The target is a SnoaL-like domain-containing protein from Eurotiomycetes.

Target sequence: MSSRDAVIEALERRLKILEDKDALWTLMNRYCYTCDNYMFQEFANFFTEDATLNFEEWGELKGREAILKATEVEGAFQGLQHSMTNIAFHVDGSDAASATGYLNFYATPDRSKPEIHYGFGGPYSFTYRRTQDGWKVTSQRLRKHWAQGEDTKGLFTAKK

Starting minibinder: GFSEKERRLLAEMAAALAMAERYFERAQNGGPNSEEDQRRAKRYVRQFDNALERLREDARRRS

Folding the sequences together gives this model.
């Protein structure tokens, strides 16, 4: 292998990592957008068929269909907003990746009374797999570190 | 070693990639210019690809 070929390979590896990070960043923005705009089937399609979602208040949801059903109940709110911050992607050029970050979430039952809402947030973690349809989420974990307001519909608060 | 042309093209590739990385990182930080920063990053990726193609063309001519 020539030293030119070695330099090209190193630069192409860096470019692949950059492009994968960009694709994952776009995925996570679409994840938030689709949920907040009640596009729940499109939201669910960002997960692999066998993906898991673990939210302390819901326990573990297994499979795309379970994730869809749990998320669809958010349609009862007139306003939804997911925001993620401090996202760190771990990408090495393989078909697997992960991320950590933080969620800030708000749900407003009635937009004519925006001061009445429920909010919560905490650490998010994700794993991803490259598929023939693009990158998809294989697992998600969310812990609730803070909450504000009253969950009047009881959708985000642990039962029992 | 590298020929002078190879050295120039490899340097162009490395510089373009560094700029693409910089503007992608800026885009991820959000703000009103995030879309423009993404577009700028992609333009530098194209500069990388163009330099690589010229390097491959040069190699074919010498073989």
């Amino acid at each position: 292998m020539s030293s030119r070929d070695a330099v090209i390979e190193a630069l192409e590896r860096r470019l692949k990592i950059l492009e994968d990070k960009d694709a994952l960043w776009t995925l996570m923005n679409r994840y938030c957008y689709t949920c907040d705009n009640y596009m729940f089937q499109e939201f669910a399609n960002f997960f692999t068929e066998d993906a898991t979602l673990n939210f302390e208040e819901w326990g573990e949801l297994k499979g795309r269909e379970a994730i869809l059903k749990a998320t669809e109940v958010e349609g009862a709110f007139q306003g939804l907003q997911h925001s993620m911050t401090n996202i760190a992607f771990h990408v090495d050029g393989s078909d697997a990746a992960s991320a950590t970050g933080y969620l800030n979430f708000y749900a407003t039952p009635d937009r004519s009374k925006p001061e009445i809402h429920y909010g919560f947030g905490g650490p998010y973690s994700f794993t991803y797999r490259r598929t023939q349809d693009g990158w998809k989420v294989t697992s998600q974990r969310l812990r609730k570190h803070w909450a504000q307001g009253e969950d009047t519909k009881g959708l985000f608060t642990a039962k029992k | 070693g590298f020929s002078e042309k190879e050295r120039r093209l490899l340097a162009e590739m490395a510089a373009a990639l560094a700029m693409a990385e910089r503007y992608f990182e800026r885009a991820q930080n959000g703000g009103p210019n995030s879309e423009e920063d993404q577009r700028r990053a992609k333009r530098y990726v194209r500069q990388f690809d163009n330099a690589l193609e010229r390097l491959r063309e040069d190699a074919r001519r010498r073989s």

All structures and binding effects described here were predicted by computer, and none was measured.

The first candidate made the substitution R60K in the binder's second helix, where the arginine had no steady contact with the target. It ranked about level with the starting design, which remained the parent sequence. The lysine made no lasting contact either.

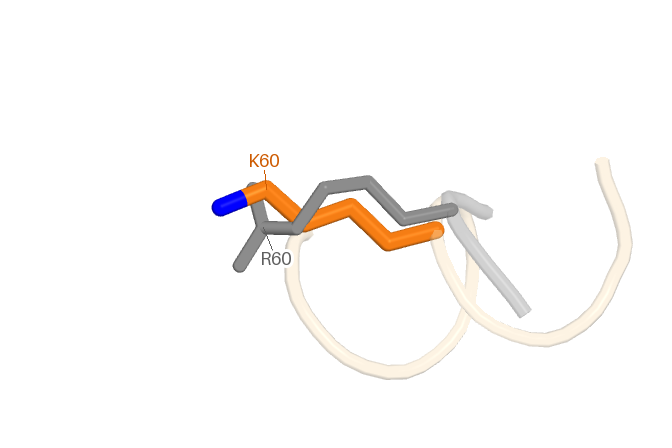
R60K, with no target residue near enough to draw; close-ups show old side chains in gray, new ones in orange and target residues in blue. Only one of the repeated predictions is pictured each time, with dashes for its possible hydrogen bonds; the text follows the consensus of the predictions, so the two can differ.

Q38I and L55M came next. Binder Q38 had hydrogen-bonded to target D22 and rested against W25, while binder L55 lay against target R4 and I8. The pair scored far below the parent sequence, and the model could not place the binder reliably. Isoleucine cannot make the glutamine's hydrogen bond, though L55M may also have contributed.

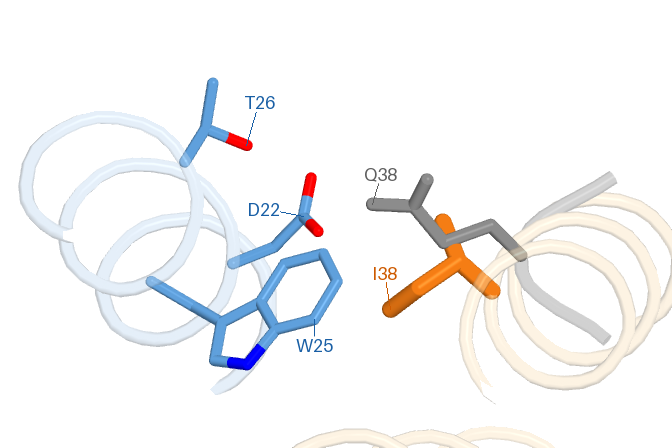
Q38I beside target D22, W25 and T26.

Another candidate combined F24P, A27R, A59V and R62K. Binder F24 had covered target L18, K21 and D22, A27 grazed target W25, A59 grazed target R4, and R62 had no steady partner. By the model, this design was far less likely to bind, and its placement was uncertain. Proline is the obvious suspect, since it would both remove the ring and disrupt the first helix, but it was not tested alone.

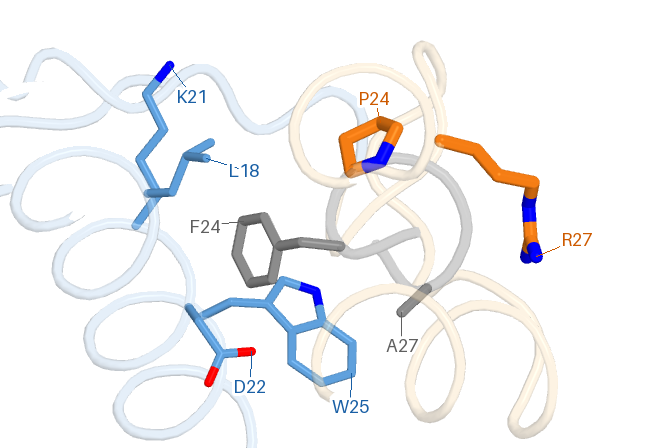
F24P and A27R with target L18, K21, D22 and W25.

Q38A and V45A shortened the glutamine bonded to target D22 and the valine resting on target L15. Together they were computed to be unfavorable. The alanines only brushed target W25 and L15, respectively, and the hydrogen bond was gone. Binder D49 also sat close to target E19, so repulsion between the acids may have added to the cost.

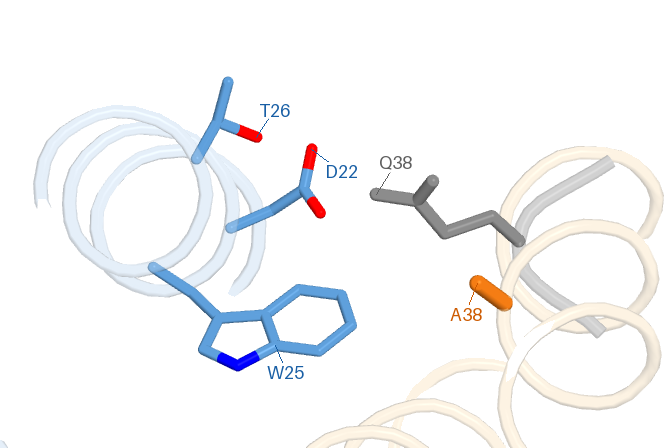
Q38A near target D22, W25 and T26.

M13F replaced a first-helix methionine that leaned on target L11. It ranked far lower than the parent sequence, with no dependable bound structure. A rigid aromatic ring may be too bulky for this spot.

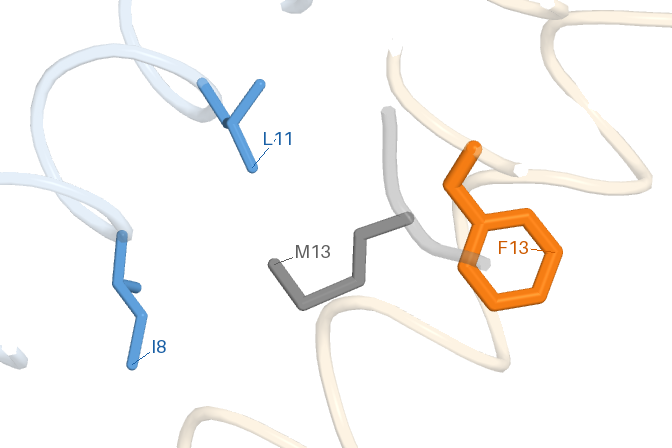
M13F next to target I8 and L11.

In the second helix, L52F changed a leucine that touched target I8. The substitution was expected to hurt. Phenylalanine reached both I8 and E12 of the target, but the salt bridge from binder R56 to E12 disappeared, perhaps crowded out by the ring.

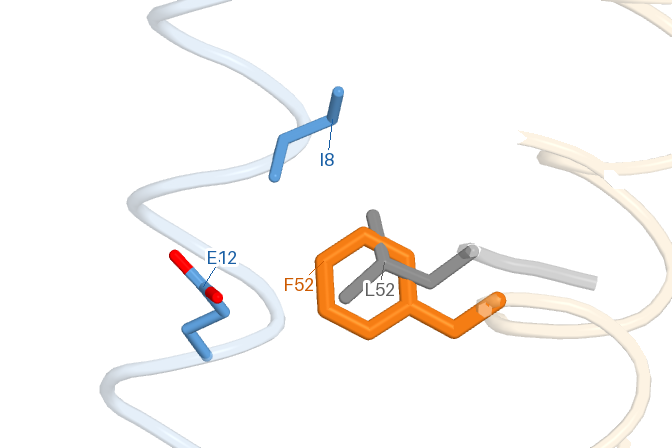
L52F with target I8 and E12.

E35P altered a second-helix glutamate with no steady target contact. Its computed effect was about neutral, and the parent sequence was retained. The proline also stayed clear of the target, and its position near the start of the helix probably made it tolerable.

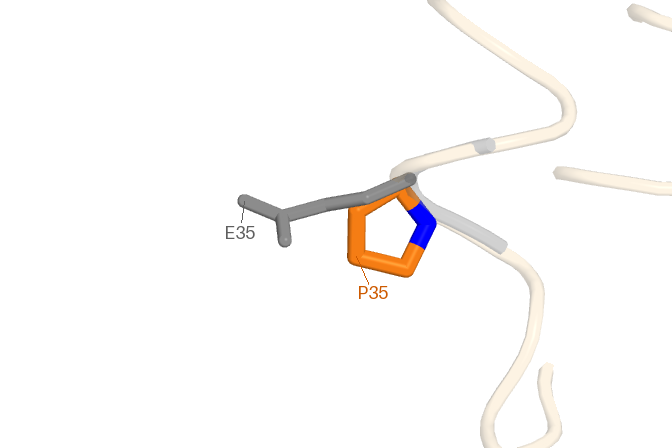
E35P, with no target residue within drawing range.

L52M returned to the leucine against target I8. This candidate scored below the parent sequence. Methionine lay against target E12 instead, and binder F24 lost touch with target K21. Taken with L52F, this suggests that leucine's compact, branched shape fits better than a ring or a flexible chain.

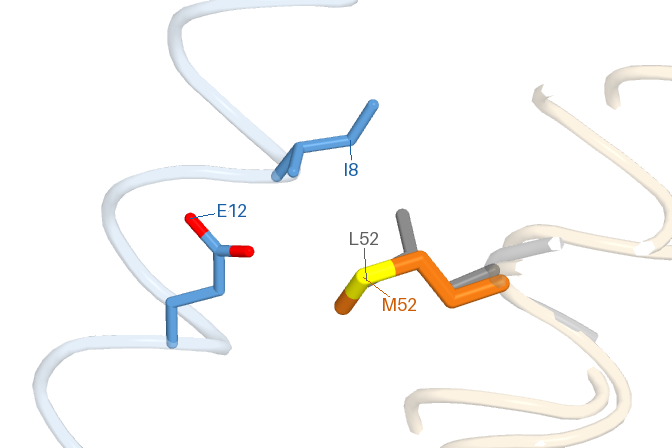
L52M alongside target I8 and E12.

A27V enlarged an alanine that just reached target W25. The ranking hardly moved, so the substitution was not kept. Valine settled against W25, but binder Q28 lost that same tryptophan and binder E21 lost target L18, so the gain and losses may have cancelled.

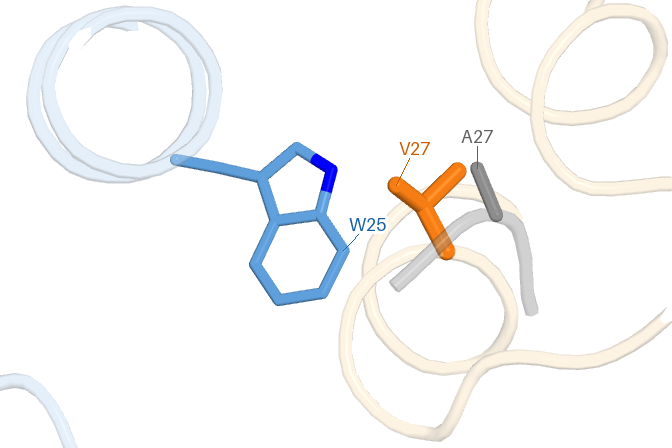
A27V beside target W25.

A14K and F24I changed the alanine against target L11 and the ring spanning target L18, K21 and D22. The model rated this candidate less likely to bind. Binder K14 still touched L11, and Q28 gained a hydrogen bond to the backbone of target K21, but I24 reached only L18 and D22. Isoleucine's smaller surface and weaker helix preference could explain the drop, although neither substitution was isolated.

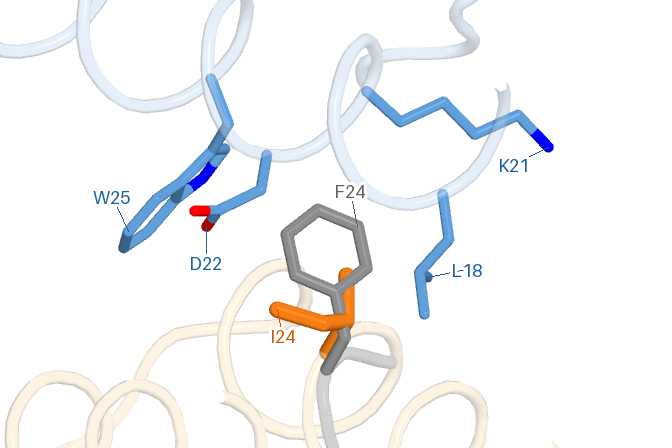
F24I with target L18, K21, D22 and W25.

F2M, L17F, F24I and F48N were tried together. Binder F2 had touched target S3 and R4, and F24 covered target L18, K21 and D22. Binder L17 lay on target L11, R14 and L15, and F48 on target L11, E12 and L15. The set ranked far lower, and no trustworthy complex emerged. Reshaping the packing on target L11 and L15 from both helices, one side with a polar residue, plausibly disrupted the hydrophobic center.

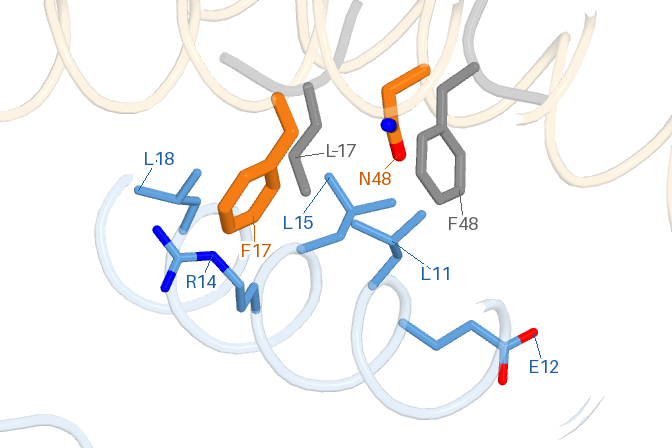
L17F and F48N among target L11, E12, R14, L15 and L18.

M13L revisited the methionine on target L11. It was computed to be favorable and became the parent sequence. Leucine kept the L11 contact, while binder Q38 gained packing against target D22 and F24 lost target K21. The contacts give no clear explanation, but leucine may fill the space with less flexibility than methionine and less bulk than phenylalanine.

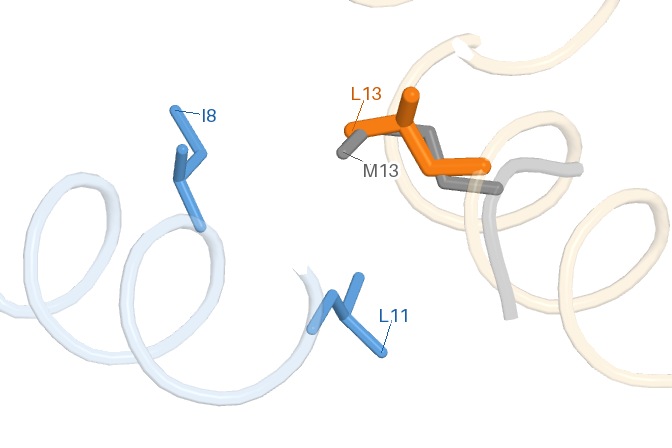
M13L next to target I8 and L11.

F24M was then tested alone, replacing the ring that now rested on target L18 and D22. It scored far below the parent sequence. Methionine touched the same residues, and binder A27 gained target W25, but Q38 lost its packing on D22 and both F48 and L52 lost target E12. The broad, rigid ring may help seat the whole binder.

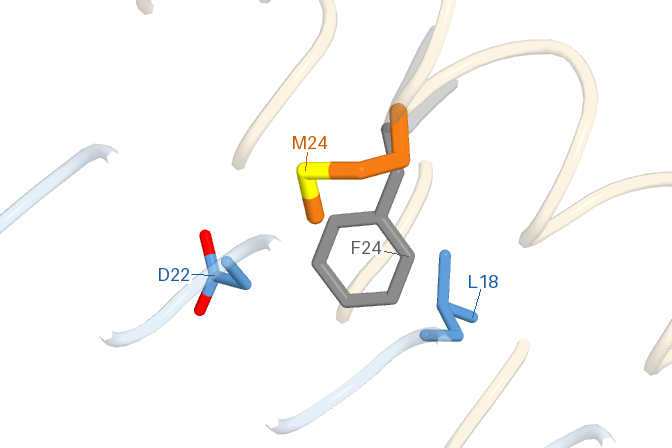
F24M against target L18 and D22.

The next candidate carried F2W, L13H, E21Q and Q38N. Binder F2 had touched target S3 and R4, and L13 target L11. Binder E21 formed a salt bridge with target R14 and touched L18, while Q38 hydrogen-bonded to target D22 and T26. The combination was computed to be strongly unfavorable, leaving the binding mode unresolved. Removing a charge, shortening a hydrogen-bonding side chain and putting histidine against a leucine could each have mattered.

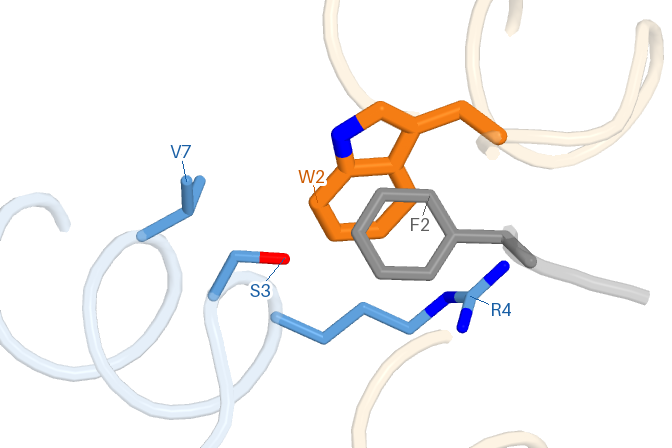
F2W near target S3, R4 and V7.

A41M and R56K changed a second-helix alanine with no steady contact and the arginine paired with target E12. This candidate ranked higher and took over as the parent sequence. Binder M41 reached target L18 and D22, F24 extended to target K21 and W25, and Q28 hydrogen-bonded to the backbone of target I87. Binder K56 had no steady partner, L10 lost target V7, and F48 lost target E12. Methionine filling unused space is the likeliest benefit, though it was not tested separately.

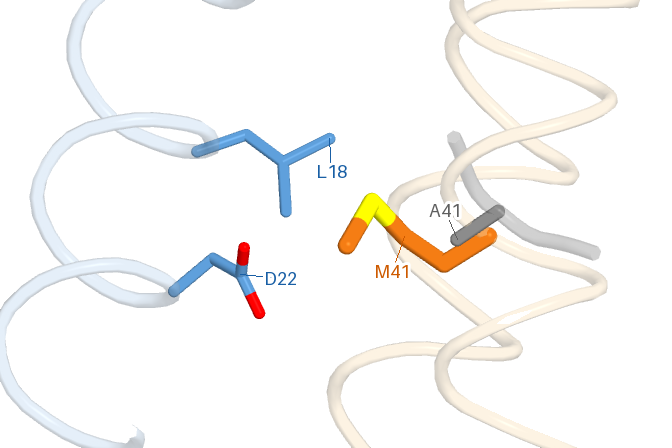
A41M with target L18 and D22.

F24M was next paired with Q28E. Binder F24 now spanned target L18, K21, D22 and W25, while Q28 touched target W25 and F89 and bonded to the I87 backbone. The result ranked far lower. Binder M24 missed W25, and E28 gave up the glutamine's contacts for a salt bridge with target K21. Binder Q38 also traded its hydrogen bond to target T26 for one to W25. Since F24M had already fared poorly alone, the cost of Q28E is unclear.

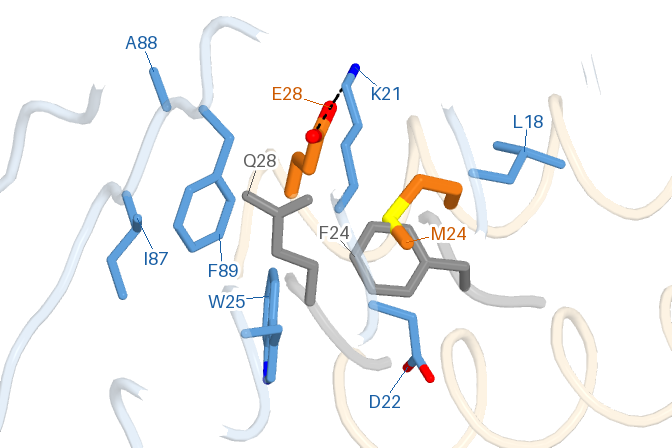
F24M and Q28E amid target L18, K21, D22, W25, I87, A88 and F89.

L9Y, A14R, K42R and D49K followed. Binder L9 had no steady contact, while A14, K42 and D49 only skimmed target L11, D22 and L15, respectively. The set was expected to help and was carried forward. Binder R42 formed a salt bridge with target D22 and a hydrogen bond to T26, while K49 lay on target L15 and paired with E19. Binder R14 packed against target L11, and Y9 made no steady contact. Elsewhere, binder V45 gained target E19, K56 paired with target E12, and F2 lost target S3. Better charge matching along the target's acidic stripe is a reasonable explanation, but no single substitution can be credited.

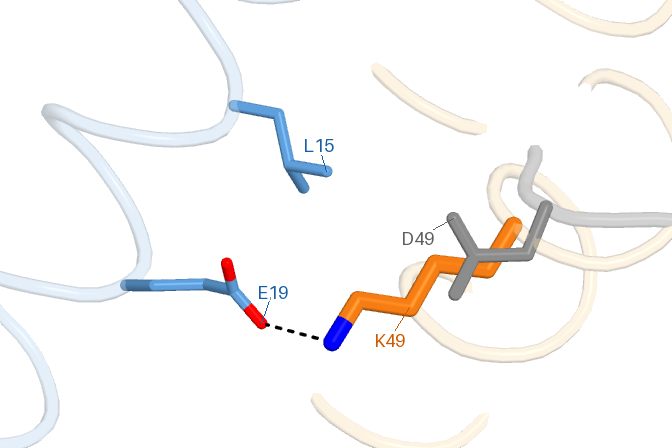
D49K beside target L15 and E19.

A27L and A59L enlarged alanines that grazed target W25 and R4, respectively. The candidate scored about even with the parent sequence and was not adopted. Each leucine packed against its neighbor on the target, but binder Q28 lost target W25 and F89, and E6 lost its salt bridge to target R4. As with A27V, added bulk seemed to trade one contact for another.

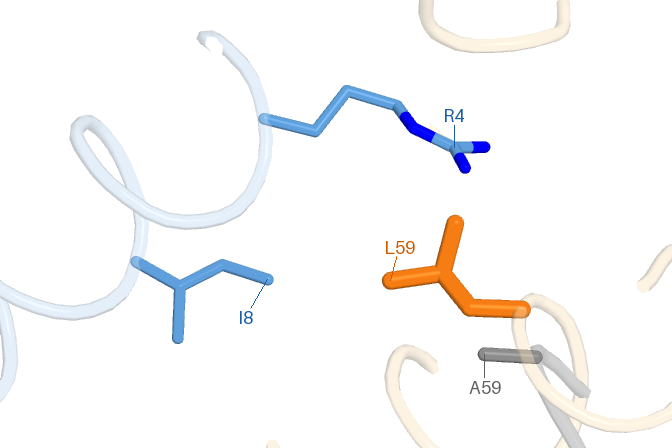
A59L near target R4 and I8.

The best design therefore carried L9Y, M13L, A14R, A41M, K42R, D49K and R56K. It ranked far higher than the start, with a confidently predicted interface.

Final minibinder: GFSEKERRYLAELRAALAMAERYFERAQNGGPNSEEDQRRMRRYVRQFKNALERLKEDARRRS

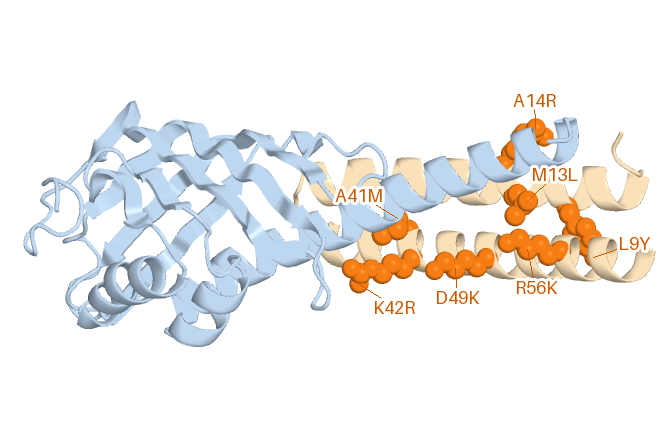
The final complex, with the target in pale blue, the binder in pale orange and side chains that differ from the start as orange spheres.

For this target, the predictions favor a binder that covers the helical stripe of L11, L15 and L18 with well-fitted hydrophobic side chains. Binder L13, L17, F24, M41, V45 and F48 did that job, with L52 and L55 continuing toward target E12 and I8. Shape mattered as well as hydrophobicity: leucine was preferred at binder positions 13 and 52, and every candidate that replaced F24 ranked lower.

Around that core, the favored design matched the target's charges. Binder R42, K49 and K56 faced target D22, E19 and E12, while binder E6 and E21 faced target R4 and R14. Glutamines at binder positions 28 and 38 supplied hydrogen bonds to the target's I87 backbone and to D22 and T26. Most of these polar roles rest on modelled contacts and combined substitutions, so they are less certain.

The predictions argue against phenylalanine at binder positions 13 or 52 and methionine at 24 or 52, and more tentatively against losing Q38 or leaving an acid opposite target E19. Extra bulk at binder positions 27 and 59 brought no computed gain, nor did the substitutions away from the interface at 35 and 60.